Scientist: The target is bacterial anaerobic class I fumarate hydratase.

Target sequence: MREQKLTTPVSKEILANLACGDEVLISGRIYTARDAAHKAMLKMAQEGEKLPFDPRGAIIYFAGPSPAPPGFPIGSCGPTTSSRMDPFTKTMFELGIAAQLGKGPRGKEVIQTLVDFGGVYLVALGGAGALLAEKVKKARLLAFPELGPEAVYELEVENFPAIVAIDSKGNNIFKN

Starting minibinder: MEIDLSGLTEEEMVDKAVALFERVSTDDDKFFFNLFRFLDFLYEEKKKKSPALSNEAYDRVARAVFRRLIEGYLERQARQ

In silico complex, binder last:
Amino acid sequence: MREQKLTTPVSKEILANLACGDEVLISGRIYTARDAAHKAMLKMAQEGEKLPFDPRGAIIYFAGPSPAPPGFPIGSCGPTTSSRMDPFTKTMFELGIAAQLGKGPRGKEVIQTLVDFGGVYLVALGGAGALLAEKVKKARLLAFPELGPEAVYELEVENFPAIVAIDSKGNNIFKN
Amino acid sequence: MEIDLSGLTEEEMVDKAVALFERVSTDDDKFFFNLFRFLDFLYEEKKKKSPALSNEAYDRVARAVFRRLIEGYLERQARQ
Repeated sequence: MREQKLTTPVSKEILANLACGDEVLISGRIYTARDAAHKAMLKMAQEGEKLPFDPRGAIIYFAGPSPAPPGFPIGSCGPTTSSRMDPFTKTMFELGIAAQLGKGPRGKEVIQTLVDFGGVYLVALGGAGALLAEKVKKARLLAFPELGPEAVYELEVENFPAIVAIDSKGNNIFKN
Repeated sequence: MEIDLSGLTEEEMVDKAVALFERVSTDDDKFFFNLFRFLDFLYEEKKKKSPALSNEAYDRVARAVFRRLIEGYLERQARQ
């Protein structure tokens, strides 16, 4: 099992070198989005509108951060169940994202999408939202404030731990 | 199932957690499902029984537990 440093935005060359089972430490900007934010972004894309962030090389984190206490970038930042975003995934990779970050297994169509677009699926290590939040150095609300925790946030992270659960060759760490 | 990490070195905590996981999780077809549930359980036990253990120290232990369990799993898959 290899450990690799992953800096966003992530190039296709770096993605092609990631293997299922690799541990990655993510640094740079990542973007949060859950179900409602994905629906809003897909509608924007369908209508020819610019997304709240440049999707090319981006990592999308399936999380809804809780409000930050005074003096902290965010409160709690644990991922939600990734398979809920399966229906939105092909469009997001068509838009140019590099990776999705969440927890739990994905459907077969997601595996095929990752292969087709050269993307990867990452699973956050540690599981606890409070511990993952400690890797977040800054947080900025980008879009959809009316969605509250499901709003799109830009998170600046340092050494955020994850594992490559599905690589760009379709190798999948989950057996079900 | 329960585990207390108090009064142990980090190496002892890792050994204890790995031993517990290997005792209760015997179905490699569900290995990753069980591993992620176990890590959630481990953090809850840390909060309840070992509040003096810092989050930084716990994070090191949890990542070491994860690495050892994954390495064992991958080795078993390679032999099949």

Colleague: All structures and binding outcomes here are computed predictions, and none has been measured.

Scientist: The first trial is Phe66Lys, in binder helix 3, where the phenylalanine rests against target Leu125 and Ile163. What's the predicted effect on binding?

Colleague: Negative. The variant has no reliable placement on the target, perhaps because a charge suits those nonpolar neighbours poorly. The starting design remains the template, the running best on which each trial builds.

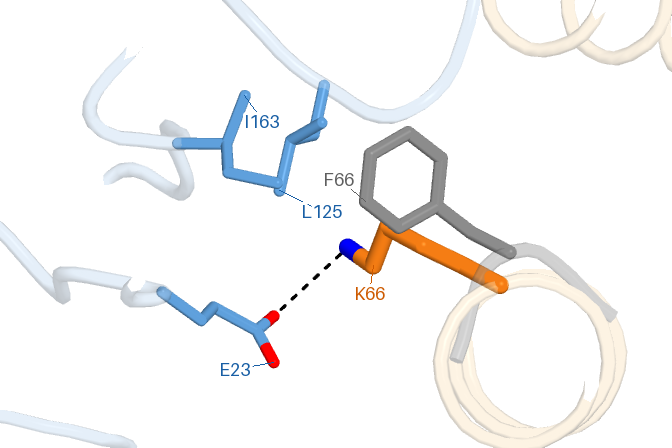
Phe66Lys near target Glu23, Leu125 and Ile163, with the old side chain gray, the new one orange and target residues blue. In every panel, a dashed line is a polar contact in that particular model; a bond that most other predictions lack is treated as absent in the text.

Scientist: Asp29Asn changes a binder loop residue that grazes target Lys175, while Phe36Asp, in helix 2, replaces a ring lying against target Val123. Is predicted binding weaker or stronger?

Colleague: Stronger, so both swaps enter the template. Asn29 has no steady contact, and Asp36 lightly touches target Lys103 and Gly127. An acid may suit the nearby lysine, but neither swap can be credited alone.

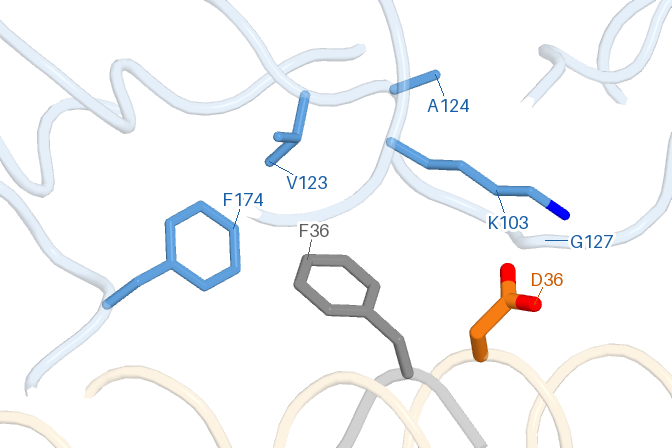
Phe36Asp with target Lys103, Val123 and Gly127.

Scientist: Asp36Ser replaces that acid, and Arg67His changes a helix 3 arginine that touches target Met1 and forms a salt bridge with target Glu23. Does the pair reduce the modelled hold?

Colleague: Yes, the hold is reduced, and the binder's position becomes uncertain. A shorter, mostly neutral histidine would probably lose the salt bridge, though Ser36 may contribute too.

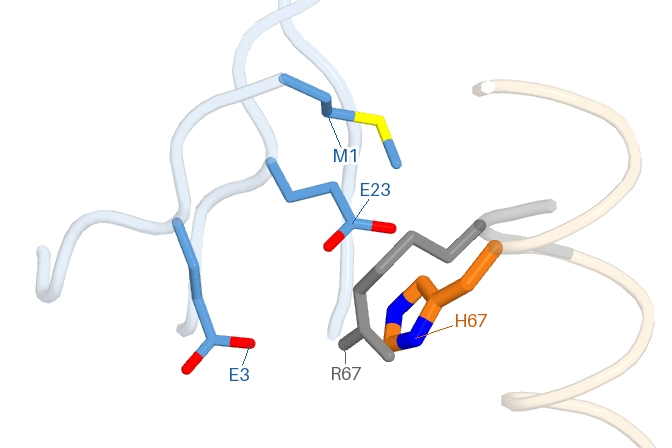
Arg67His with target Met1, Glu3 and Glu23.

Scientist: Binder Tyr43, in helix 2, contacts target Ala128, and Asn55, in helix 3, hydrogen-bonds to target Glu134. Does Tyr43Phe with Asn55Thr show enhanced predicted affinity over the template?

Colleague: No, comparable, so neither is kept. Phe43 meets target Ala130, and Thr55 rests against Glu134 without the hydrogen bond. The new contacts may roughly replace the old.

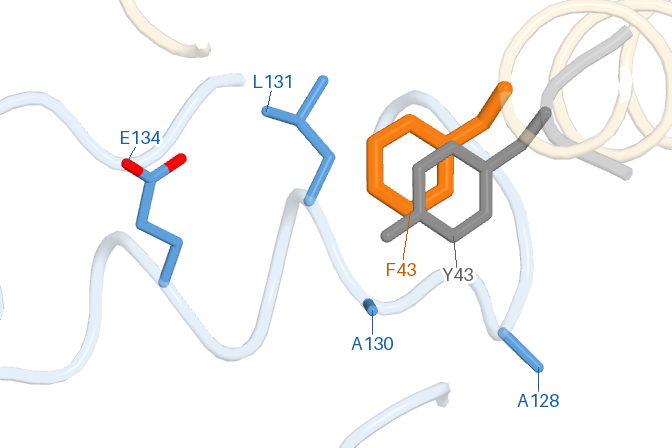
Tyr43Phe with target Ala128, Ala130, Leu131 and Glu134.

Scientist: Binder Arg63, in helix 3, forms salt bridges with target Glu3 and Glu23. What's the computed effect of Arg63Val?

Colleague: Negative, with no dependable bound arrangement. Valine has neither the charge nor the reach to pair with those acids, which likely explains it.

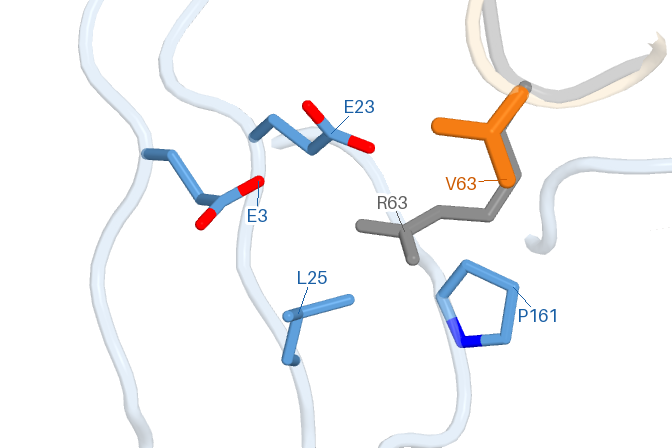
Arg63Val laid onto the template's pose, with target Glu3, Glu23, Leu25 and Pro161.

Scientist: Binder Phe32, in helix 2, sits against target Ile173 and Phe174. Weaker or stronger in the predictions: the binder with Phe32Ile?

Colleague: Neither, and the template stands. Isoleucine meets the same residues, suggesting that this nonpolar patch doesn't require an aromatic partner.

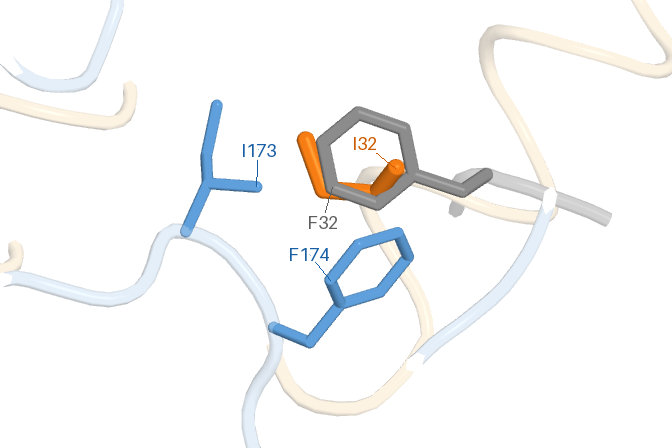
Phe32Ile with target Ile173 and Phe174.

Scientist: Now Phe32Ile comes with Glu71Val, whose helix 3 glutamate lies against target Met1. Is the hold expected to loosen?

Colleague: Yes, it loosens. Ile32 keeps its partners, but Val71 only brushes Met1. Since Phe32Ile alone is neutral, Glu71Val is the likely cause, perhaps because the short, branched valine reaches Met1 poorly.

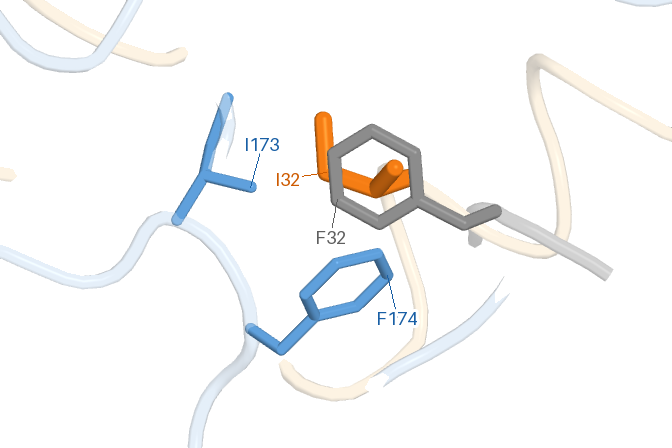
Phe32Ile in the paired trial, with target Ile173 and Phe174.

Scientist: Phe32Met replaces that same ring beside target Ile173 and Phe174. Does this variant show enhanced computed affinity?

Colleague: Yes, enhanced, and Met32 joins the template. Its partners are unchanged, so the contacts don't explain the gain. Flexible methionine may fit the patch more closely than phenylalanine or isoleucine.

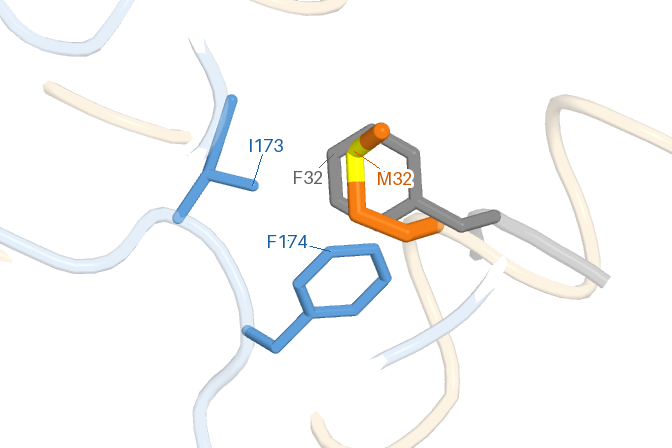
Phe32Met with target Ile173 and Phe174.

Scientist: Arg63Asn puts an amide in place of the arginine bridging target Glu3 and Glu23. What's the predicted effect?

Colleague: Negative. Asn63 only skims target Leu125, Gly126 and Leu131. Binder Asn55 also loses target Leu131, and binder Ile70 loses target Ile163, so the salt bridges may help seat the whole helix.

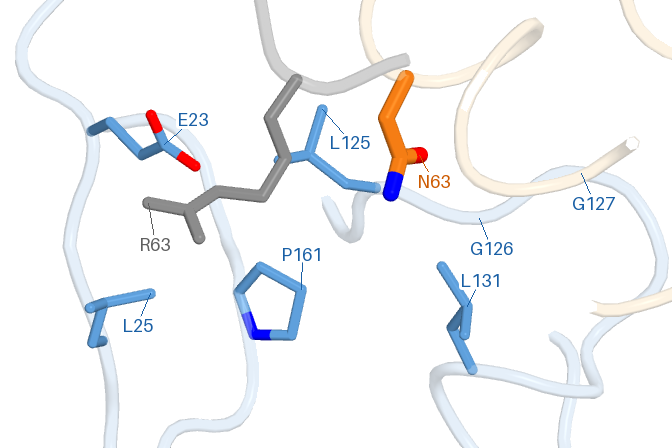
Arg63Asn with target Glu23, Leu125, Gly126 and Leu131.

Scientist: Binder Ile70, in helix 3, nestles among target Met1, Ile163 and Ile173. Is modelled binding weaker or stronger with Ile70Gln?

Colleague: Neither, so Ile70 stays. Gln70 grazes target Gly21 and Ile173, and the binder shifts. Its Phe33 gains target Pro105 and Phe174, and its Asp36 forms a salt bridge with target Lys103. Meanwhile its Asp40 leaves target Gly127, and its Tyr43 leaves target Ala128 and Leu131. The gains and losses plausibly cancel.

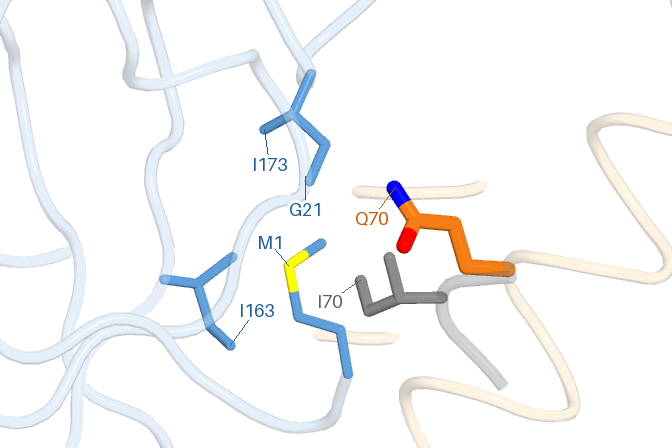
Ile70Gln with target Met1, Gly21, Ile163 and Ile173.

Scientist: Binder Asn29 now brushes target Asn176, while Tyr73, in helix 3, lies against target Ile173 and hydrogen-bonds to its backbone. Does Asn29Asp with Tyr73Arg reduce the predicted hold?

Colleague: Yes, it is reduced. Asp29 has no steady partner, Arg73 only skims target Ile173, Phe174 and Lys175, and binder Gln77 no longer rests against Lys175. Losing tyrosine's contacts is a plausible cause, but the swaps aren't separated.

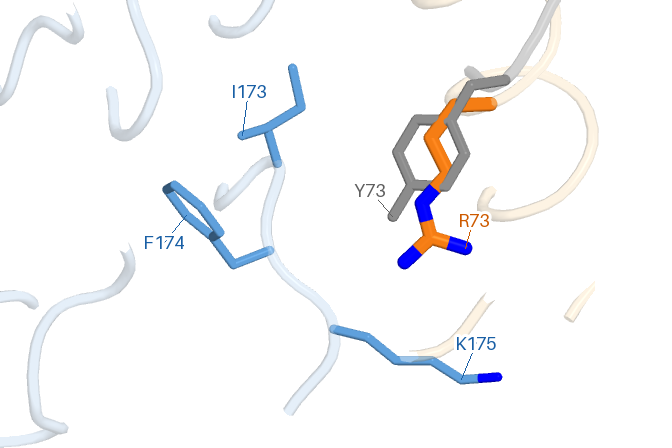
Tyr73Arg with target Ile173, Phe174 and Lys175.

Scientist: Ile70Val and Glu71Gln both change residues touching target Met1, with the isoleucine also reaching target Ile163 and Ile173. Is predicted affinity enhanced?

Colleague: No, comparable, and the template is unchanged. Val70 keeps Met1 and Ile163 but loses Ile173, while Gln71 touches Met1 faintly. These conservative swaps seem to preserve enough of the fit.

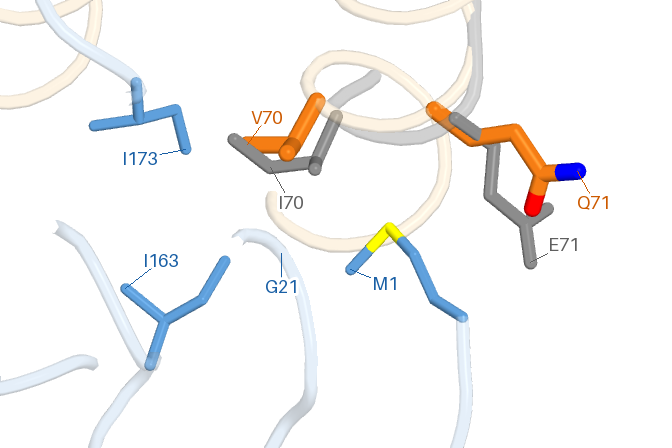
Ile70Val and Glu71Gln with target Met1, Ile163 and Ile173.

Scientist: Arg63Gly removes the side chain that pairs with target Glu3 and Glu23. What's the modelled effect on binding?

Colleague: Negative. Gly63 scarcely reaches target Leu125. Binder Phe33 picks up target Pro105, apparently too little to offset the missing salt bridges, and glycine may also destabilize the helix.

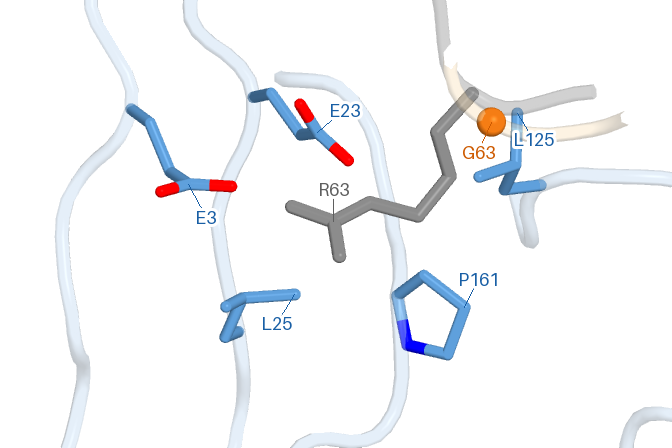
Arg63Gly with target Glu3, Glu23 and Leu125.

Scientist: Phe66Ala leaves a methyl group where the ring meets target Leu125 and Ile163. Is binding expected to be weaker or stronger?

Colleague: Far stronger, and Ala66 enters the template. It only grazes Leu125, but helix 2 gains contacts. Binder Asp36 hydrogen-bonds to the backbone of target Gly126, binder Leu39 meets Leu125, and binder Asp40 shifts its packing from target Gly127 to Gly126. Binder Ile70 does lose target Ile173. Removing bulk probably lets helix 2 settle against this target loop, which a long, charged lysine would not allow.

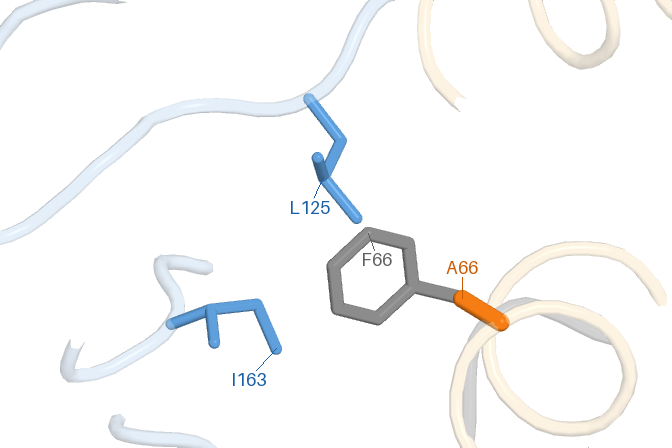
Phe66Ala with target Leu125 and Ile163.

Scientist: In this template, binder Arg63 still bridges target Glu3 and Glu23. Does Arg63Asn reduce the computed hold here?

Colleague: Yes, greatly. Asn63 makes no steady contact. Binder Phe33 gains target Pro105, but binder Asp40 and Tyr43 lose their packing against target Gly126 and Gly127, respectively. The fit along that loop seems to depend on the arginine as an anchor.

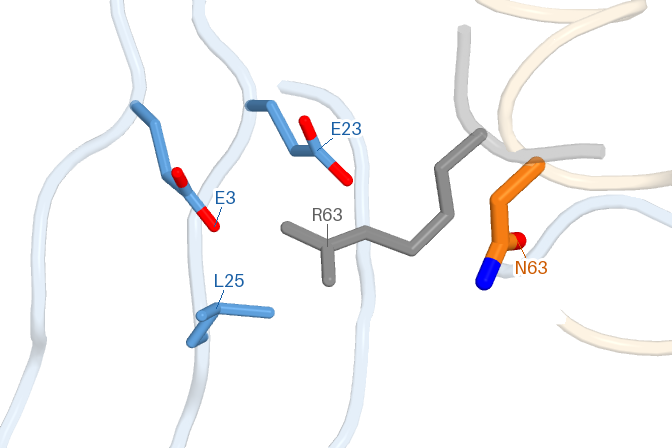
Arg63Asn with target Glu3, Glu23 and Leu25.

Scientist: Binder Leu39, in helix 2, rests on target Leu125 and Gly126, while binder Glu71 touches target Met1 and hydrogen-bonds to its backbone. Does Leu39Asn with Glu71Asn enhance predicted affinity?

Colleague: No, it is diminished. Asn39 merely brushes target Leu125 and Gly127, and Asn71 keeps the hydrogen bond but loses the packing. Binder Tyr43 also leaves Gly127, and binder Gln80 loses its hydrogen bond to target Lys175. Poorer packing at either swapped position could be responsible.

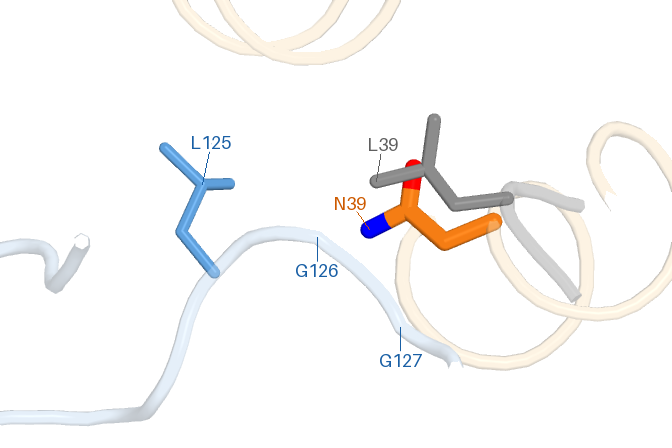
Leu39Asn with target Leu125, Gly126 and Gly127.

Scientist: Which design ranks best overall?

Colleague: The one carrying Asp29Asn, Phe32Met, Phe36Asp and Phe66Ala. It is predicted to bind far better than the start, with a confidently modelled interface.

Its sequence: MEIDLSGLTEEEMVDKAVALFERVSTDDNKFMFNLDRFLDFLYEEKKKKSPALSNEAYDRVARAVARRLIEGYLERQARQ

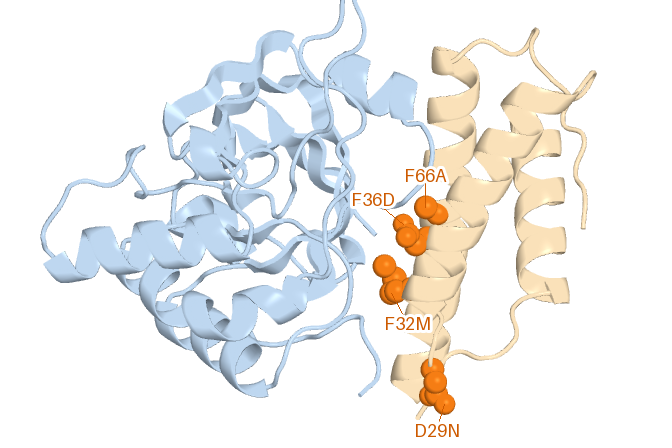
The final complex, with the target pale blue, the binder pale orange and side chains that differ from the start as orange spheres.

Scientist: So what does this target want from a binder?

Colleague: The predictions favor long, positive side chains facing target Glu3 and Glu23. The evidence is clearest for binder Arg63, with Arg67 probably supporting it. They also favor a small residue at binder position 66, apparently so that binder Asp36, Leu39, Asp40 and Tyr43 can line the target loop from Leu125 to Ala128. There the acids hydrogen-bond to glycine backbone while leucine and tyrosine supply packing.

Binder position 32 suits a nonpolar side chain against target Ile173 and Phe174, with methionine the best of those tried. Binder Glu71 at target Met1 and binder Tyr73 at target Ile173 look worth keeping, though that evidence comes from paired swaps. Binder Tyr58 on target Leu131 and binder Gln77 and Gln80 at target Lys175 add untested contacts, while binder positions 43, 55 and 70 tolerate some change.

The predictions argue against short, neutral residues at 63, lysine at 66 and, less certainly, swaps that give up packing at 39, 71 or 73.